A binder for the hemerythrin-like domain-containing protein of Leptospira adleri faces a helical site of mixed chemistry. Leucines and a tryptophan lie among lysines, glutamates and an arginine, so oily surface has to be covered without leaving buried charges unpaired. No assay was run, and every structure and effect on binding here is a model's prediction.

Target: MKNSSLNFAASRLRKSPERNVGLDSNISLKQGRNKDLDIGFYKNQHAEILNRLSEIENRLDFEISDNIEILSHELAGLSARLILHINMEENLVFPRVRDLIPSRGLSFHDEYVKKATNLKIAFKEYSSRWSLPSAILEREAEFRKETRWLIVSLRKLVKKEETEIYSVLEKGTKPV

Starting nanobody, the first parent sequence: EVQLVESGGGLVQAGGSLRLSCVASGIDIEADFMAWYRQPPGNERDWVATIFGFYSKYADSVKGRFTVSRDNAKNTLYLQMNSLEPEDTATYYCWDDDNDIWGQGTLVTVSS

This is the structural model for those sequences.
Amino acid sequence: MKNSSLNFAASRLRKSPERNVGLDSNISLKQGRNKDLDIGFYKNQHAEILNRLSEIENRLDFEISDNIEILSHELAGLSARLILHINMEENLVFPRVRDLIPSRGLSFHDEYVKKATNLKIAFKEYSSRWSLPSAILEREAEFRKETRWLIVSLRKLVKKEETEIYSVLEKGTKPV
Amino acid sequence: EVQLVESGGGLVQAGGSLRLSCVASGIDIEADFMAWYRQPPGNERDWVATIFGFYSKYADSVKGRFTVSRDNAKNTLYLQMNSLEPEDTATYYCWDDDNDIWGQGTLVTVSS
Repeated sequence: MKNSSLNFAASRLRKSPERNVGLDSNISLKQGRNKDLDIGFYKNQHAEILNRLSEIENRLDFEISDNIEILSHELAGLSARLILHINMEENLVFPRVRDLIPSRGLSFHDEYVKKATNLKIAFKEYSSRWSLPSAILEREAEFRKETRWLIVSLRKLVKKEETEIYSVLEKGTKPV
Repeated sequence: EVQLVESGGGLVQAGGSLRLSCVASGIDIEADFMAWYRQPPGNERDWVATIFGFYSKYADSVKGRFTVSRDNAKNTLYLQMNSLEPEDTATYYCWDDDNDIWGQGTLVTVSS
């Protein structure tokens, strides 16, 4: 239950149903890339994360030592993107969706949020374990197995999130 | 048929140990988020532990006493419960988050 990790506040977005949507044009996304402020922006982040997962997955089909430098770079890039994305969701998206769904949907939403937080923690531990190329090269079989598990888990999470969580913001309240 | 079946519950004295099993059939649980929950008599269901890939997490109330594990060859999830206290008395449930399937539960009673 209690998460010892400190969740960072959102880096730039605002958005509670109780207060104004950010009406200031220089912060609002609805004037630029995404009319409905949060969801289009977050879906674009999903697409980027999924792209990076595919690039890393393709690297696993080849000799790790031949690709170790580019692979380490790709993992660091994924780490930066994924952690920021989940932190923004925890602070901005998940609370707003929670305010919009009927009581019968709260259990599903809260369990999803817990799963996303657990995956963030697992990814931080994963990134720490495999941060050095020498660690990867020493334990290649373990690295491949953990990396494939993580990729499968993230893909499942993104799909479930877009269909069950983001849809609430697109279509209003949708019970589960 | 897809099914989770818990076993290993029973009556145990405070300070004792039990190992619960959750056997999955009809699905392969190796890549799934799996969890143990418990429901004390007259109370709501509480999270106990989660195993996801090569990582596990525990509720504060059970840290250091309980261990979740998985035997992929037997397609079985375990909960090793040590240093049991009367407050651990509950029906324990296994949950496969990826398939949203619950077992039927196994009763653990810890007597003082």

Numbering runs sequentially along each chain, without an antibody scheme. In the variants discussed, positions below 100 are the binder's and those above are the target's.

K57S+D97Q appears to impair binding. In the parent, CDR2's K57 hydrogen-bonds to target N118, and CDR3's D97 forms salt bridges with K115 and K160. The variant has no reliable pose. Losing those polar links may be responsible, but the two swaps cannot be separated.

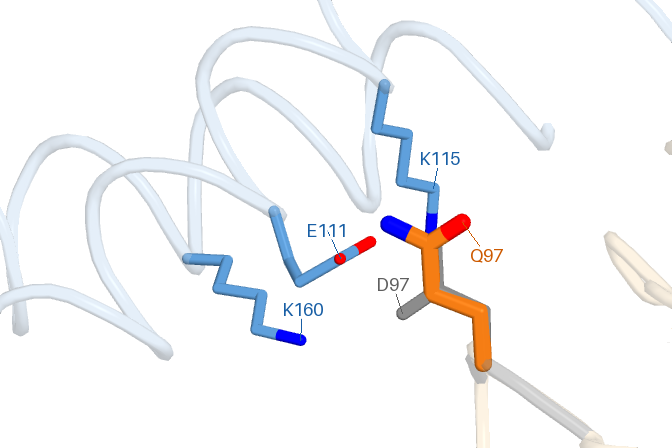
D97Q near target E111, K115 and K160, with the variant laid onto the earlier pose, the old side chain gray, the new one orange and target residues blue. Only one of the repeated predictions is pictured each time, with dashes for its possible hydrogen bonds; the text follows the consensus of the predictions, so the two can differ.

The model suggests that D98Q leaves affinity far lower than before. D98, in CDR3, pairs with target K115 and K156, and the glutamine variant cannot be placed with confidence. An amide cannot form salt bridges, on which this parent seems to rely.

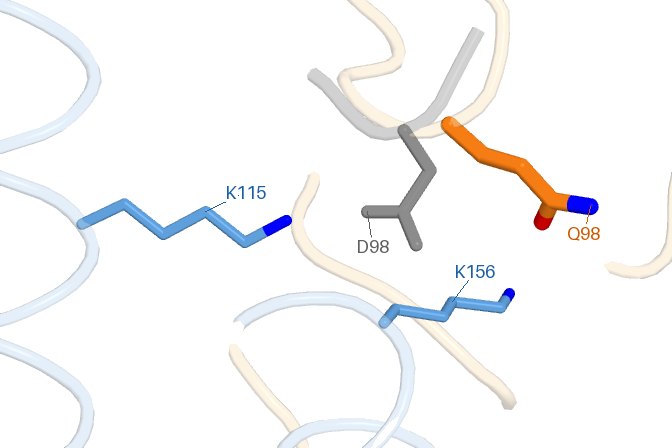
D98Q with target K115 and K156.

Swapped into the parent sequence, F54I boosts predicted binding and is carried forward. This CDR2 phenylalanine lies against target K145 and E146, whereas isoleucine only grazes R129 and E146. Binder Y55 gains a hydrogen bond to R129 and D97 a backbone hydrogen bond to K160, while E30 loses its salt bridge to K145. The benefit may therefore come from contacts settling elsewhere.

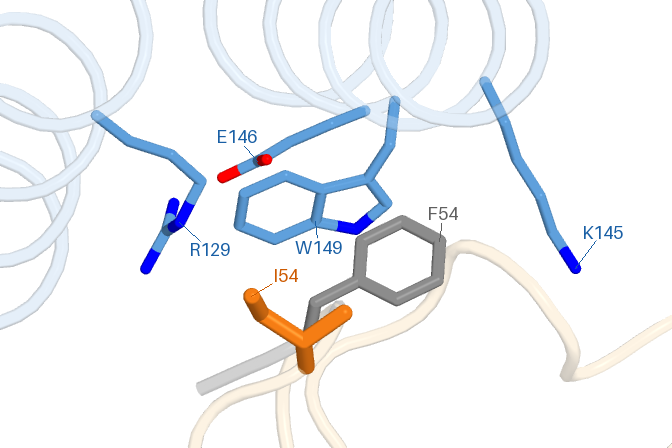
F54I with target R129, K145, E146 and W149.

Consider F52W. Relative to the parent, predicted affinity is sharply lowered. F52, in CDR2, rests on target N118 and W149, and no dependable pose emerges with tryptophan. The larger ring may be hard to seat with these binder neighbors.

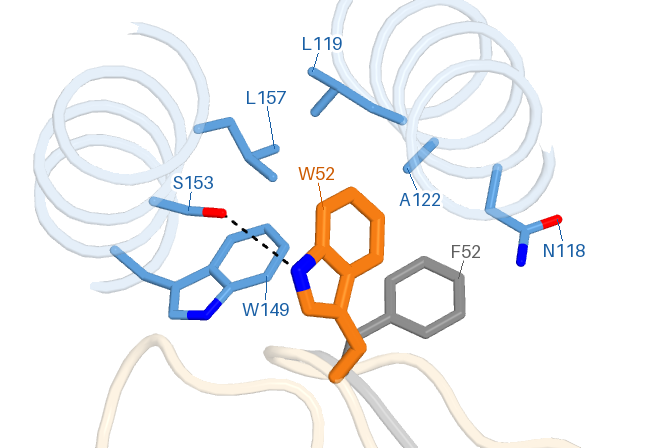
F52W with target N118, L119, A122, W149, S153 and L157.

I54R+Y55F appears to impair binding severely, leaving the pose uncertain. Parent Y55 hydrogen-bonds to target R129, E146 and the backbone of A122, and phenylalanine lacks the hydroxyl for such bonds. Arginine at 54 also brings positive charge toward R129. Either could contribute.

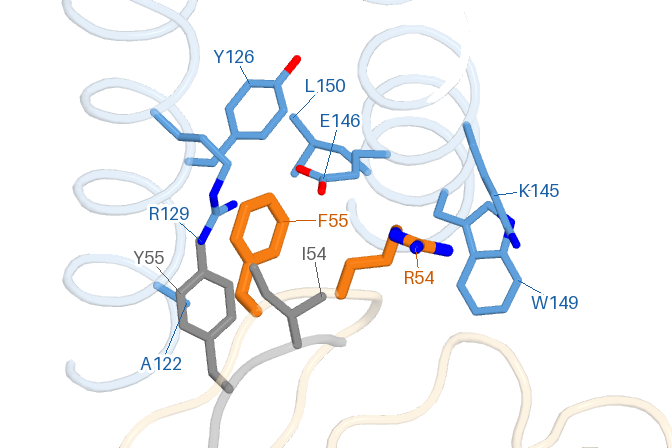
I54R+Y55F with target A122, Y126, R129, E146 and W149.

The model suggests that A31Y+F52W+I54F leaves affinity far higher than before, and this variant becomes the parent sequence. In CDR1, A31 offers only a backbone hydrogen bond to target W149, whereas Y31 lies across W149, V152, S153 and K156. In a shifted pose, W52 reaches a largely hydrophobic patch of L119, A122, W149, L150, S153 and L157, which suits a broad indole ring. The restored F54 meets K145, E146 and W149. Binder Y55 trades its earlier hydrogen bonds for one to N118 and a contact with I121. Since F52W alone scores poorly, its value evidently depends on its companions, and no single swap earns the credit.

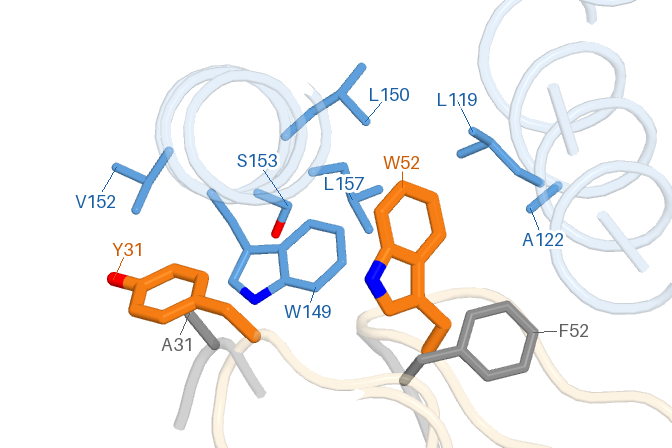
A31Y+F52W with target L119, A122, W149, L150, V152, S153 and L157.

In the new parent, D32K+F54M+N99R is expected to weaken binding greatly, and it yields no trustworthy pose. CDR1's D32 only skims target K156, CDR3's N99 has no stable contact, and F54 covers K145, E146 and W149. Added positive charge near a lysine-rich surface is a plausible cause, as is losing the ring.

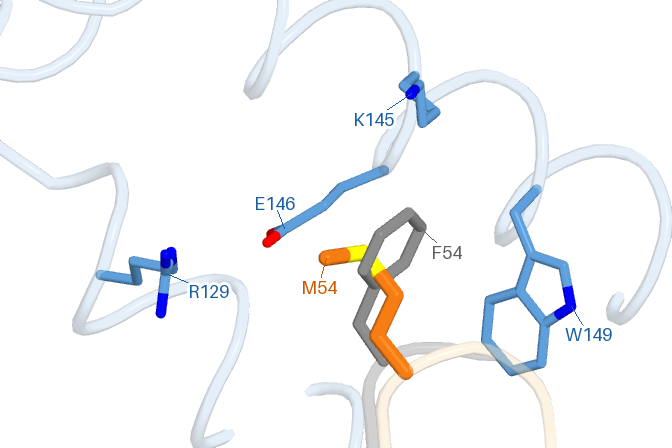
F54M with target R129, K145, E146 and W149.

Take D98W. Modelled affinity falls far below the parent's. The aspartate has a salt bridge to target K115 and a backbone hydrogen bond to K160; tryptophan instead leans on K156, L157 and K160. The pose moves, and although binder D97 picks up K115, Y55 loses its links to N118 and I121. The new hydrophobic contact apparently fails to repay that disruption.

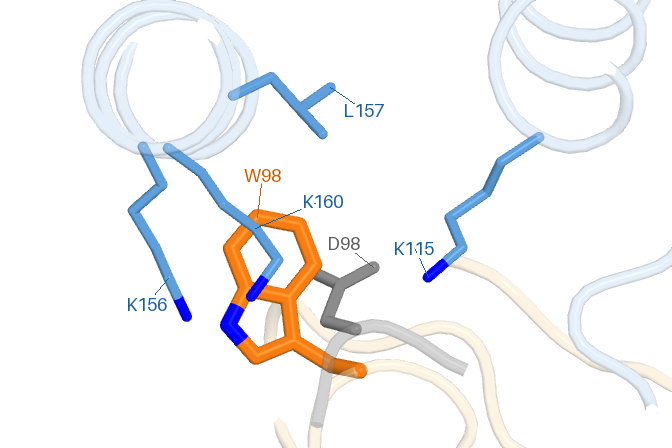
D98W with target K115, K156, L157 and K160.

Y31S appears to impair binding heavily. Serine hydrogen-bonds to target K156 but gives up the tyrosine's coverage of W149, V152 and S153. As the pose shifts, binder W52 loses L150 and W95 loses E111. This single swap suggests that a ring at 31 helps seat the wider interface.

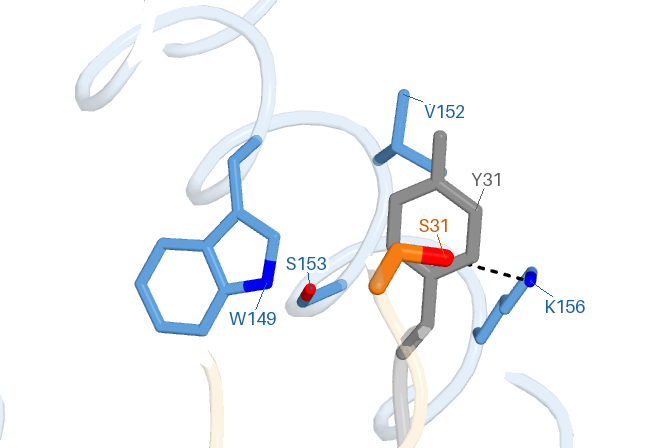
Y31S with target W149, V152, S153 and K156.

The model suggests that Y55N leaves affinity much lower. Y55 hydrogen-bonds to target N118 and lies along I121, A122 and E125. Asparagine merely brushes R129 and E146, in a different pose altogether. A short amide probably cannot replace the ring's broad contact with this helix.

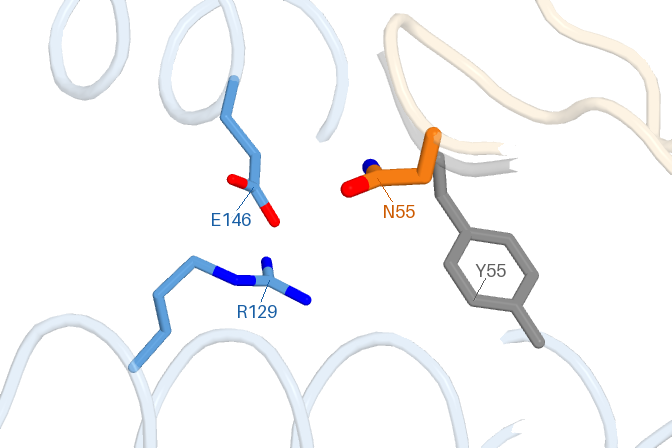
Y55N with target R129 and E146, the old binder laid onto the new pose.

Introduced into the parent, Y31H+F33W boosts predicted binding, and both swaps are kept. Histidine retains ring contact with target W149 and V152, lets go of K156, and hydrogen-bonds to W149 and S153. Also in CDR1, W33 adds N118 to the K115 and L119 contacts of F33. The pose adjusts, and binder D97 gains a salt bridge to K115. Both the polar ring and the larger ring seem well matched to their surroundings, though their shares of the gain are unknown.

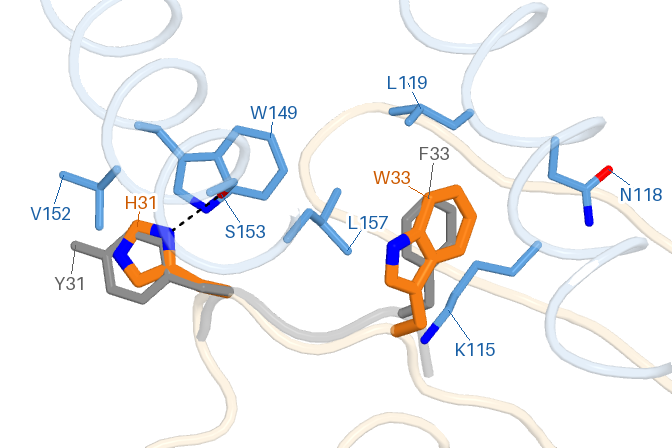
Y31H+F33W with target K115, N118, L119, W149, V152 and S153.

Consider G53R+D98S. Computed affinity is steeply lowered, and the model settles on no convincing pose. CDR2's G53 sits just within reach of target W149, where arginine may find too little room. Serine at 98 also removes the charge that pairs with K115.

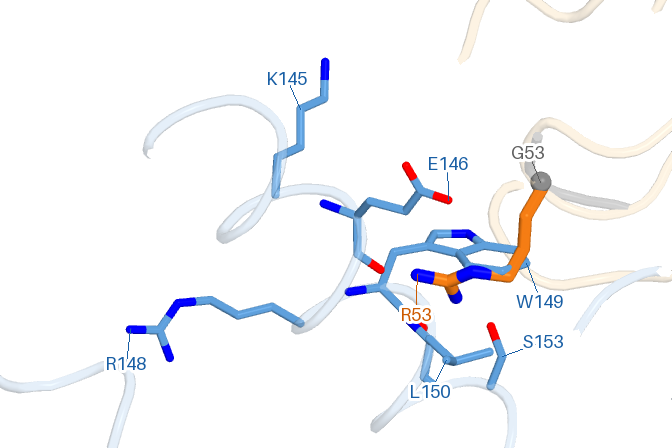
G53R with target K145, E146, R148 and W149, the variant laid onto the earlier pose.

Y55F+D98F appears to have essentially no effect on binding, so the parent stays. F55 loses the hydrogen bond to target N118 but still covers N118, I121, A122 and E125. F98 gives up the K115 salt bridge, keeps the backbone hydrogen bond to K160, and rests against K156 and K160. The pose shifts and binder W33 loses K115. Unless the swaps offset each other, neither the hydroxyl at 55 nor the charge at 98 is indispensable in this parent.

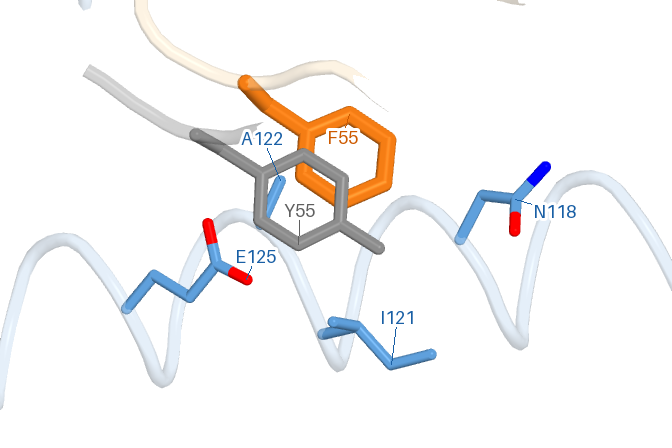
Y55F with target N118, I121, A122 and E125.

The model suggests that H31D+Y55G+D97E leaves affinity lower than before. D31 touches target V152 and makes a backbone hydrogen bond to K156, but lacks histidine's bonds to W149 and S153. G55 has no lasting contact, while E97 preserves the K115 salt bridge and adds a backbone bond to K160. In the shifted pose, binder W33 gains A122, W149 and S153, but W52 loses L119 and L150. Removing two rings probably outweighs the gains.

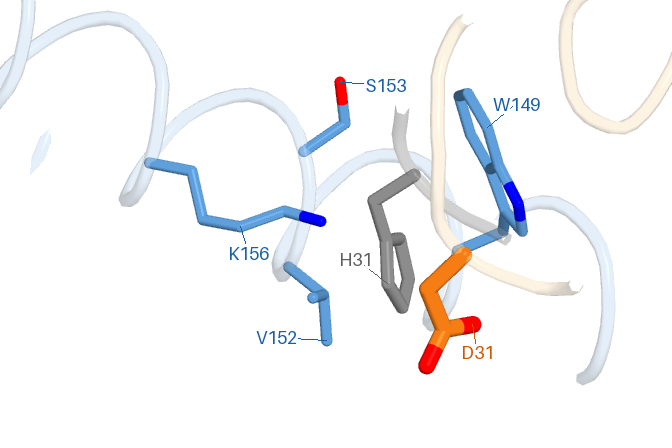
H31D with target W149, V152, S153 and K156.

Swapped into the parent sequence, F54Y+Y55R strongly impairs predicted binding. Y54 adds target K145 to the existing E146 contact. R55 leaves the N118 to E125 stretch for salt bridges with E142 and E146, which bring it near the like charges of R129 and R139. The pose moves, and binder H31 loses both hydrogen bonds. The new salt bridges, including one from binder K57 to E125, do not seem to compensate.

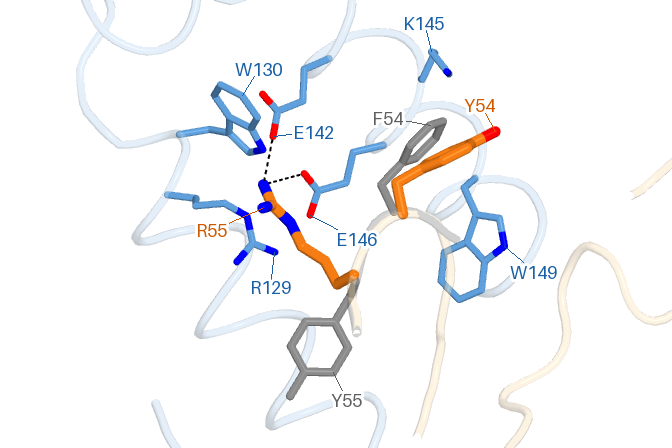
F54Y+Y55R with target R129, E142, K145 and E146, the old binder laid onto the new pose.

Take H31Y+W52F+F54R. Relative to the parent, expected affinity is greatly lowered. Y31 keeps target W149 and V152 but lacks histidine's hydrogen bonds. F52 reaches only N118 and W149, abandoning the leucines. R54 pairs with E142 and E146 but crowds positively charged R129. The pose shifts, and binder E30 loses W149 and Y55 loses I121, though W33 gains W149 and S153. Reduced hydrophobic burial and charge repulsion are both plausible causes.

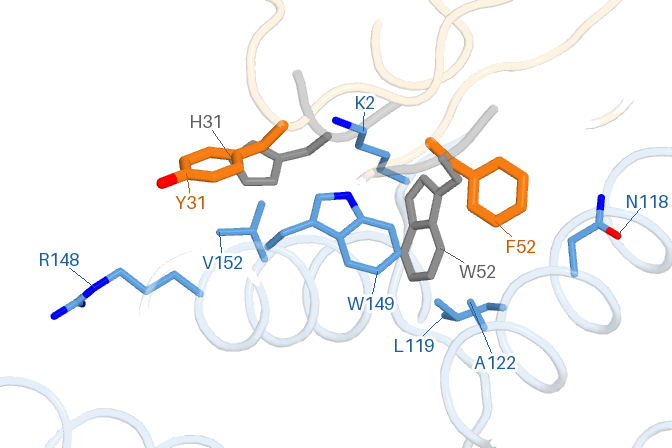
H31Y+W52F with target N118, L119, A122, W149 and V152.

The best design overall is the parent produced by Y31H+F33W. It differs from the start by A31H+F33W+F52W, has a confidently modelled interface, and is predicted to bind far better.

Final sequence: EVQLVESGGGLVQAGGSLRLSCVASGIDIEHDWMAWYRQPPGNERDWVATIWGFYSKYADSVKGRFTVSRDNAKNTLYLQMNSLEPEDTATYYCWDDDNDIWGQGTLVTVSS

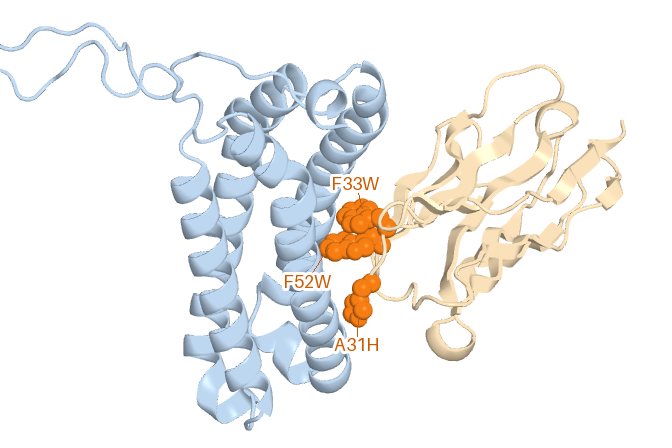
The final complex, with the target pale blue, the binder pale orange and the side chains that differ from the start as orange spheres.

The predictions favor a cluster of binder rings over the target's hydrophobic center. Position 31 wants a ring against W149 and V152, with histidine also able to hydrogen-bond. Tryptophan at 52 covers the patch around L119, L150 and L157, but is favored only with suitable neighbors. Tryptophan at 33 spans K115, N118 and L119, and position 55 needs an aromatic ring along I121 and A122, its hydroxyl seemingly optional. At the edge, aspartates at 32, 97 and 98 pair with target K156 and K115. D98 is safest left alone, since only phenylalanine, alongside Y55F, replaces it without predicted cost. The predictions disfavor small side chains at 31 or 55, and every variant with arginine at 53, 54 or 55 fares much worse, though always in company with other swaps.